Q: What surface of the target does this antibody cover?

A: A mostly helical patch and an adjoining loop on an ATP-binding protein from Pseudomonadota. The binder is an Fv, a pair of heavy and light variable domains.

Q: Here is the target: MGMSRDTLMKYLTEAFPDAEITLTDLAGDDNHWQAEIVSTAFAGVPRVRQHQMVYDALKGDMGGVLHALALKTRAP

And the starting Fv: VH: EVQLVQSGAEVKKPGESLKISCKGSGYNFAYHFIGWVRQMPGKGLEWMGDIFPVLGYIYYSEKFKVQVTISADKSISTAYLQWSSLKASDTAMYYCARGSGGDSNQKDYWGQGTLVTVSS VL: DIVMTQTPLSLSVTPGQPASISCRSSQSLVFPDGINLLHWYLQKPGQSPQLLIYEASNRFEGVPDRFSGSGSGTDFTLKISRVEAEDVGVYYCMQTIPLSNTFGQGTKVEIK

In silico complex, binder last:
């Protein structure tokens, strides 16, 4: 079960208020997302931990999100 | 030269508290994760958790997250592992290790270990 | 958690002969951009672990070229082309996929 674009954007914006966020619906199904997130919060943070920070920001059940979310993270 | 120097061996009784330390030098301490790894006598390695001192991010293994507290004081380049009430089963060697800072953040440099013995 | 299984658990090797250690994970260790989040460590008797290979195939600084790593996804191999006395110890694979880290059980390498 996926997460709607609006819900995903809400969680990401709350966790990373300075971020530039680009959401792409990979399958056109409102269910499989790529999130590109550019945030100062990632400065100096290893990419595996940047992904951890994003997963922490997505409240509730991570199972569906891990299945359906591809991440591209970086600092500006 | 990157070095991680840990506090000395400890002999404790069940129920006592303990805080052991790991001091990093030769690199920018605050900008690397420091992880803690347990090795029970005759056993393998177990990751306990990591801390990123500059931002205060802490990640625990599920097994250890209610058993220990990880902290750091970046002003003295030191990370800590702490128990509020030791058990005999906490007898082990404890290593600190530095995250590389690369994408995979593998542990590249290790402290010498701190032997903790908990017995009546 | 991701389970890391090493085989063999123990290996007795004649000096100068090759050795090979397998590590299998319960889940793919491939990270975006194709990076395999699998690393190899050696713990010599009485010493701290030391990094040998990171990201499946990269030798860490100062590691002799007789050590090599290969594999992708769930199956990984560490090879020692010619075992020397100083190579004795316990070898561990470790994964660093987000959410948790785990070590394999270890492979003890001894000289016969």

How should I read the comparisons?

A: Every structure and every effect on binding is a computer prediction, with nothing measured. Each round makes swaps in the baseline, the best design so far. H: and L: mark the heavy and light chains, unprefixed residues are the target's, and numbering is sequential along each chain.

Q: Would a variant with H:D103→M and H:N105→V be preferred over the start?

A: No, the start is predicted to bind far better. In its CDR-H3, H:D103 forms a salt bridge with R47 and a backbone hydrogen bond with V48, while H:N105 rests against P46. Methionine cannot supply that charge, but the variant has no reliable pose, and neither swap can be blamed alone.

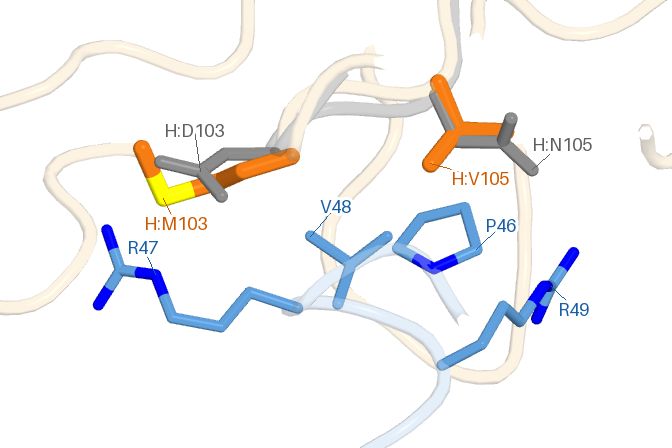
H:D103→M and H:N105→V laid onto the earlier pose near P46 to R49, with old side chains gray, new ones orange and target residues blue. In every panel, a dashed line is a polar contact in that particular model; only those that persist from model to model count as bonds in the text.

Q: H:V54→R would impair recognition of the target. True?

A: Not true; predicted recognition improves, and this becomes the baseline. The CDR-H2 valine has no lasting contact, whereas arginine hydrogen-bonds to the backbone of A43. Its length and donor groups probably let it reach a loop that valine cannot.

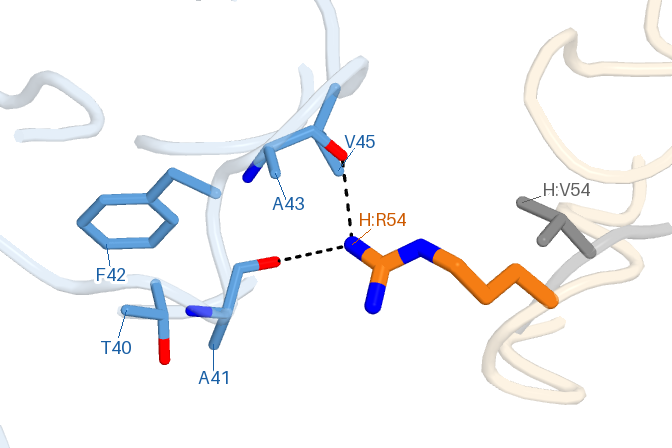
H:V54→R beside T40, A41, F42, A43 and V45.

Q: Frankly, is H:N105→R bad news for binding?

A: Yes, predicted binding suffers badly. Asparagine lies against P46, and with arginine the complex cannot be placed with confidence. A long, positive side chain may be unwelcome so near R47 and R49.

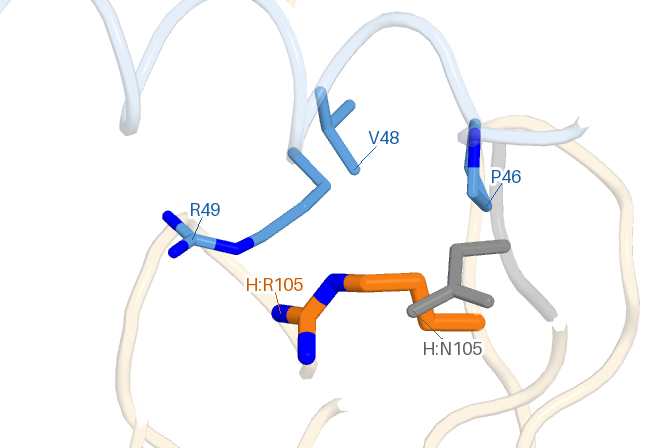
H:N105→R with P46, V48 and R49.

Q: Is binding lower or higher after H:D103→W with H:N105→V?

A: Far lower, by prediction. Hydrophobic residues replace the acid paired with R47 and the amide beside P46. Losing the salt bridge is a plausible cause, but there is no trustworthy pose to show the new contacts.

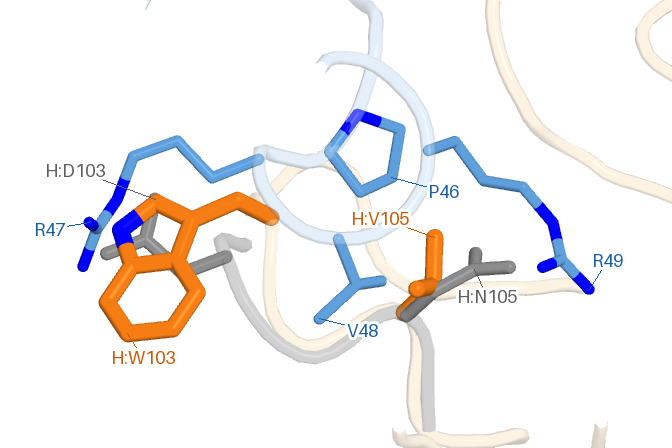
H:D103→W and H:N105→V laid onto the earlier pose near P46 to R49.

Q: Would L:P32→V with L:L99→K be preferred over the baseline?

A: Yes, it is predicted to bind better, and both swaps carry forward. In CDR-L1, valine keeps proline's contact with H51 but loses its backbone hydrogen bond to R47. In CDR-L3, lysine stays against Q52, leaves Y55, and shifts a backbone hydrogen bond from Q52 to R49. L:P98 also meets Q52. These trades don't clearly explain the gain.

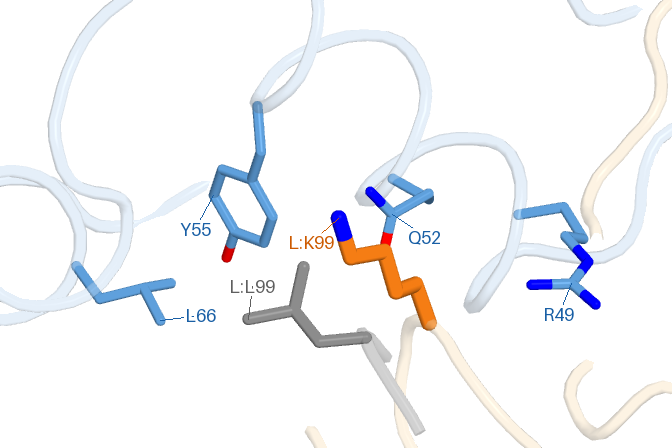
L:L99→K among target residues R49, Q52, Y55 and L66.

Q: H:D103→Y with L:K99→W would impair recognition. True?

A: True, modelled recognition is greatly impaired. Tyrosine keeps the backbone hydrogen bonds to R47 and V48 but gives up the salt bridge. Tryptophan lies against Q52 and Y55 without lysine's backbone bond to R49, and CDR-L1 loses contacts with R47 and H51. The added aromatic surface apparently cannot repay those losses.

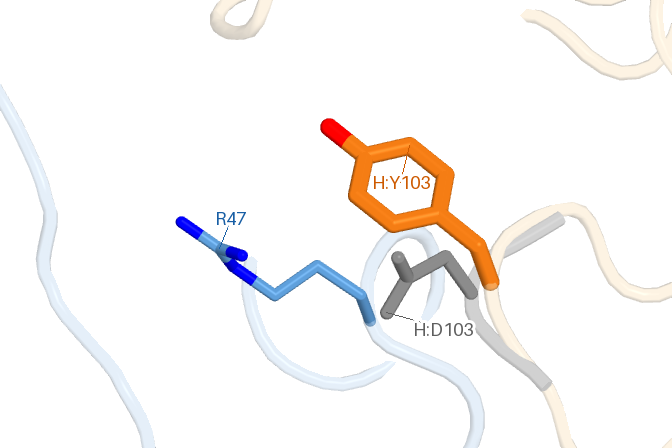
H:D103→Y next to R47.

Q: Are H:D50→E and H:F52→D together bad news?

A: Yes, computed binding drops sharply. Within CDR-H2, glutamate preserves the salt bridge to R49, but aspartate loses the phenyl ring's hold on G44 and V45. H:Y31 and H:R54 also lose contacts around A43. A small acid seems a poor cover for this uncharged loop, though this round cannot separate the swaps.

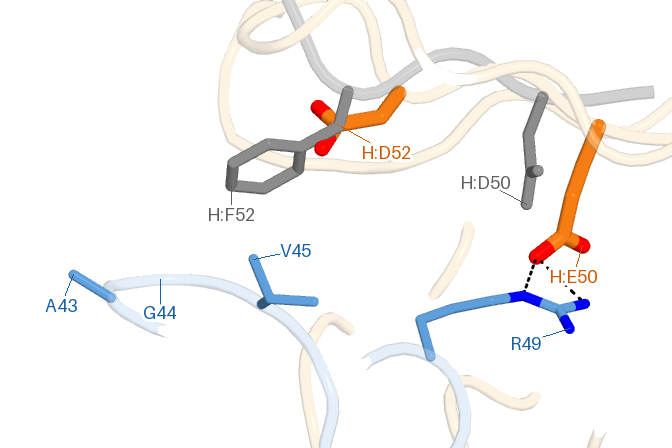
H:F52→D and H:D50→E with A43, G44, V45 and R49.

Q: Is binding lower or higher after H:F52→L with H:D103→Y?

A: Much lower, as modelled. Leucine only grazes V45, where phenylalanine covers both G44 and V45. Tyrosine again keeps the backbone bonds and forfeits the charge pairing with R47. Either loss could matter.

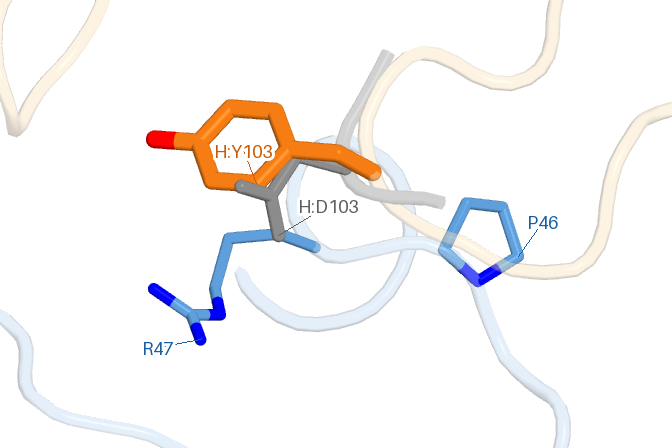
H:D103→Y beside P46 and R47.

Q: Would H:S104→Y with L:V32→S be preferred for engaging the target?

A: No, the baseline is expected to bind far better. There, H:S104 just brushes P46 and V48, and L:V32 sits against H51. Tyrosine might crowd CDR-H3, but the variant's placement is too uncertain for contacts to settle the cause.

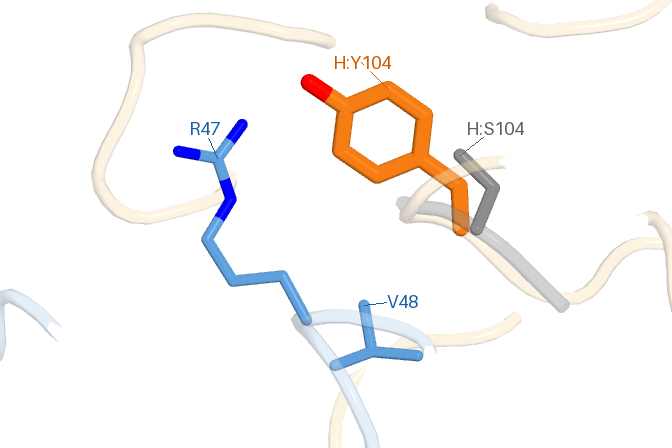
H:S104→Y near R47 and V48.

Q: H:Y59→N with L:D33→E would impair recognition. True?

A: Not true; recognition is predicted to improve, and both swaps join the baseline. In CDR-H2, tyrosine lies against R49 and Q52 and hydrogen-bonds to D56, while asparagine merely skims the first two. In CDR-L1, glutamate keeps the salt bridge to R47. Elsewhere H:L55 meets M53 and H:N105 meets R49, while L:V32 and L:L37 lose contacts. The interface may settle differently, but the contacts give no clear reason for the gain.

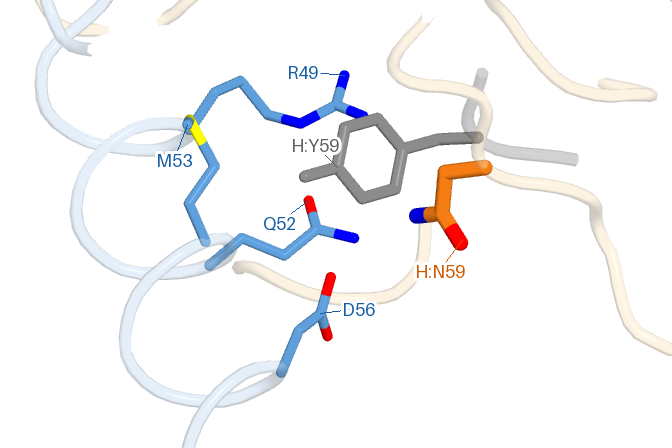
H:Y59→N with R49, Q52, M53 and D56.

Q: Is H:F52→Y bad news for binding?

A: No, the prediction is neutral, so phenylalanine stays. Tyrosine remains against V45 and hydrogen-bonds to the G44 backbone, while H:D103 loses its backbone bond to R47. Either aromatic ring seems to serve here.

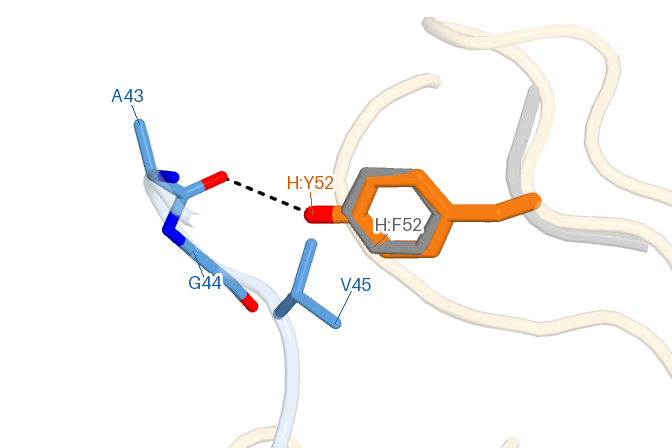
H:F52→Y beside A43, G44 and V45.

Q: And is binding lower or higher after H:F52→V?

A: Far lower in the prediction. Valine keeps no regular contact with G44 or V45. Since this swap comes alone, it suggests that hydrophobicity is not enough and the position needs a ring's reach and breadth.

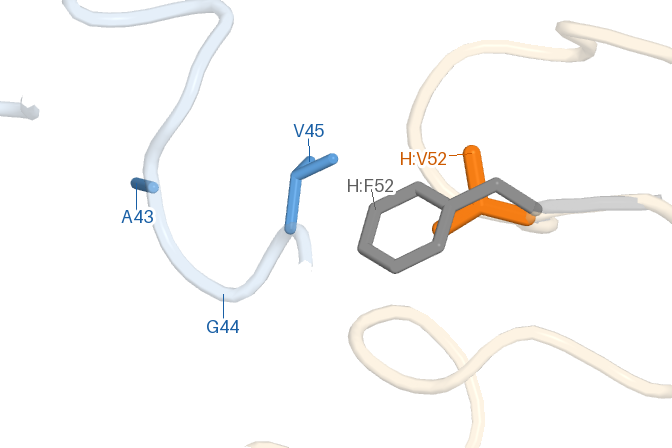
H:F52→V beside A43, G44 and V45.

Q: Would H:D50→E alone be preferred over the baseline?

A: No; neither is predicted to bind better, and aspartate stays. Both acids pair with R49, so charge seems to matter more than length. Although the baseline has since changed, this points to H:F52→D as the harmful half of the earlier pair.

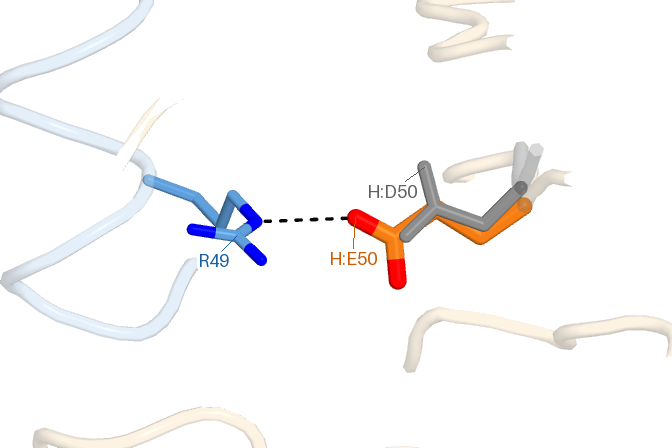
H:D50→E next to R49.

Q: H:Y31→N with H:R54→H would impair recognition. True?

A: True, and severely, by the computation. Tyrosine in CDR-H1 leans on A43, whereas asparagine hardly reaches G44. Arginine touches A43 and hydrogen-bonds to the backbones of A41 and A43, and histidine keeps none of that. Both replacements are probably too short to hold this edge of the site.

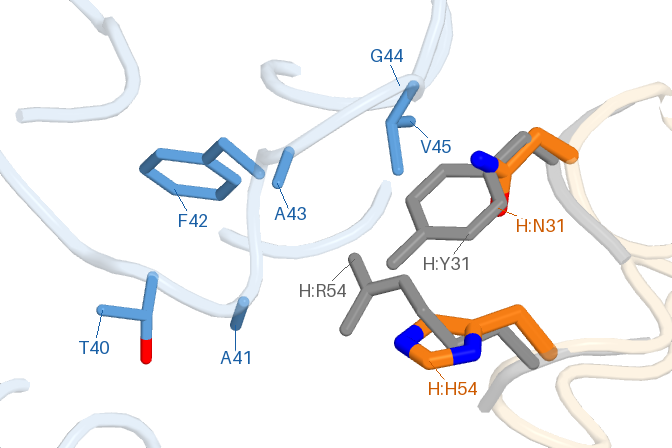
H:R54→H and H:Y31→N along T40 to V45.

Q: Is H:N105→D with L:K99→F bad news?

A: No, predicted binding is about level, and neither swap is kept. Aspartate stays against P46 and R49 and adds a salt bridge to R49. Phenylalanine extends lysine's Q52 contact to Y55 and D56. However, H:K107 now brings its positive charge close to R49, and H:D103 loses a backbone bond to R47, which may offset the additions.

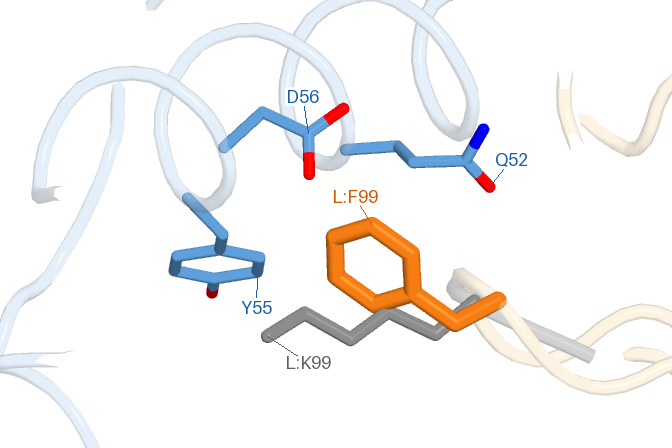
L:K99→F with Q52, Y55 and D56.

Q: Is binding lower or higher after H:D103→P with H:N105→L?

A: It is predicted to be much lower. Proline retains the backbone bonds but loses both the packing and the salt bridge with R47. Leucine keeps the P46 and R49 contacts and adds V48. Every variant lacking H:D103 fares badly, which implicates the acid, though each carries a second swap.

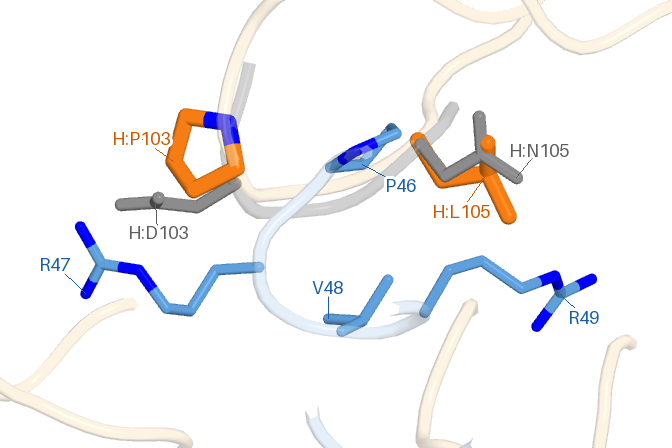
H:D103→P and H:N105→L near P46 to R49.

Q: Would H:G102→T with L:P98→I be preferred?

A: No; computed binding is about equal, so the baseline stands. Glycine brushes P46 and R47, and threonine brushes only P46. Isoleucine trades proline's packing against V48 and Q52 for a faint touch on Q52. L:L37 picks up V48, perhaps compensating.

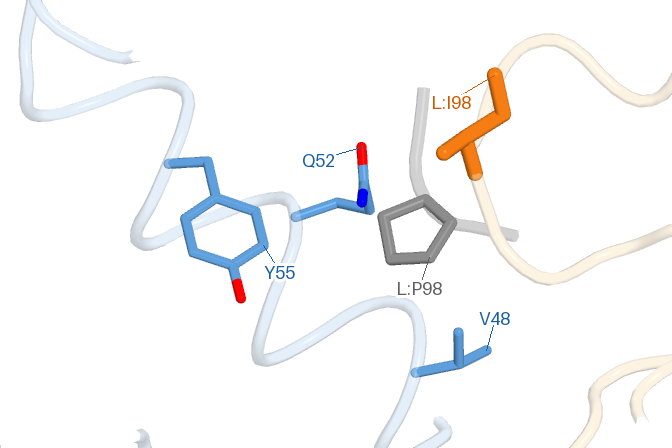
L:P98→I with V48, Q52 and Y55.

Q: H:Y57→T with L:K99→Q would impair recognition. True?

A: True, predicted recognition falls steeply. The CDR-H2 tyrosine lies against M53 and hydrogen-bonds to D56, and the shorter threonine does neither. Glutamine contacts Y55 in place of Q52, and heavy-chain contacts with A41, A43 and G44 also slip. Losing the tyrosine may loosen that whole side, but its effect is not isolated.

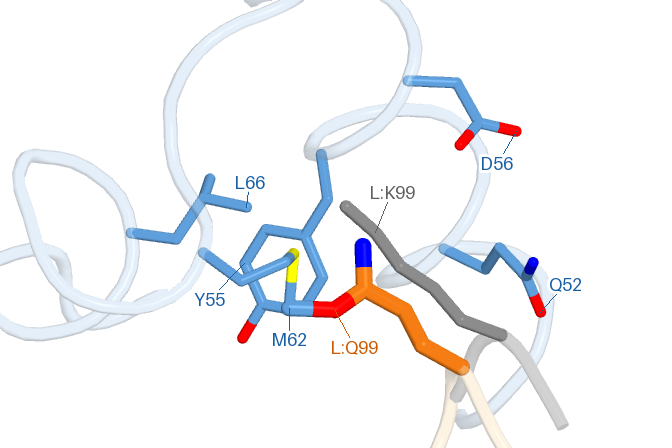
L:K99→Q among target residues Q52, Y55, D56, M62 and L66.

Q: Which design ranks best overall?

A: The one carrying H:V54→R, H:Y59→N, L:P32→V, L:D33→E and L:L99→K. It is predicted to bind far better than the start, with a confidently modelled interface. Its sequence is: VH: EVQLVQSGAEVKKPGESLKISCKGSGYNFAYHFIGWVRQMPGKGLEWMGDIFPRLGYINYSEKFKVQVTISADKSISTAYLQWSSLKASDTAMYYCARGSGGDSNQKDYWGQGTLVTVSS VL: DIVMTQTPLSLSVTPGQPASISCRSSQSLVFVEGINLLHWYLQKPGQSPQLLIYEASNRFEGVPDRFSGSGSGTDFTLKISRVEAEDVGVYYCMQTIPKSNTFGQGTKVEIK

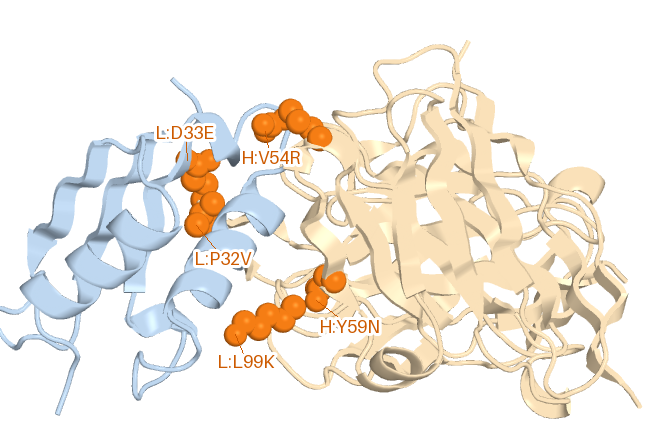
The final complex, with the target pale blue, the binder pale orange and side chains that differ from the start as orange spheres.

Q: So what does this target want from a binder?

A: The predictions favor acids facing the site's arginines: aspartate at H:103 and an acid at L:33 for R47, and either aspartate or glutamate at H:50 for R49. Along the loop, they favor phenylalanine or tyrosine at H:52 over G44 and V45, and arginine at H:54 to reach the backbone of A41 and A43.

Other rings complete the modelled interface. H:Y31 covers A43 and H:Y57 covers M53, though their value is inferred from paired swaps. H:F33 and L:F31 flank the arginines and are never varied. On the light chain, L:P98 and L:K99 meet Q52, but the side-chain preferences there are less clear.

The predictions argue against uncharged replacements for H:D103, arginine at H:105, and small or aliphatic residues at H:52. They also caution against shortening the side chains that reach A43 and M53, and against assuming that an extra contact means a better design.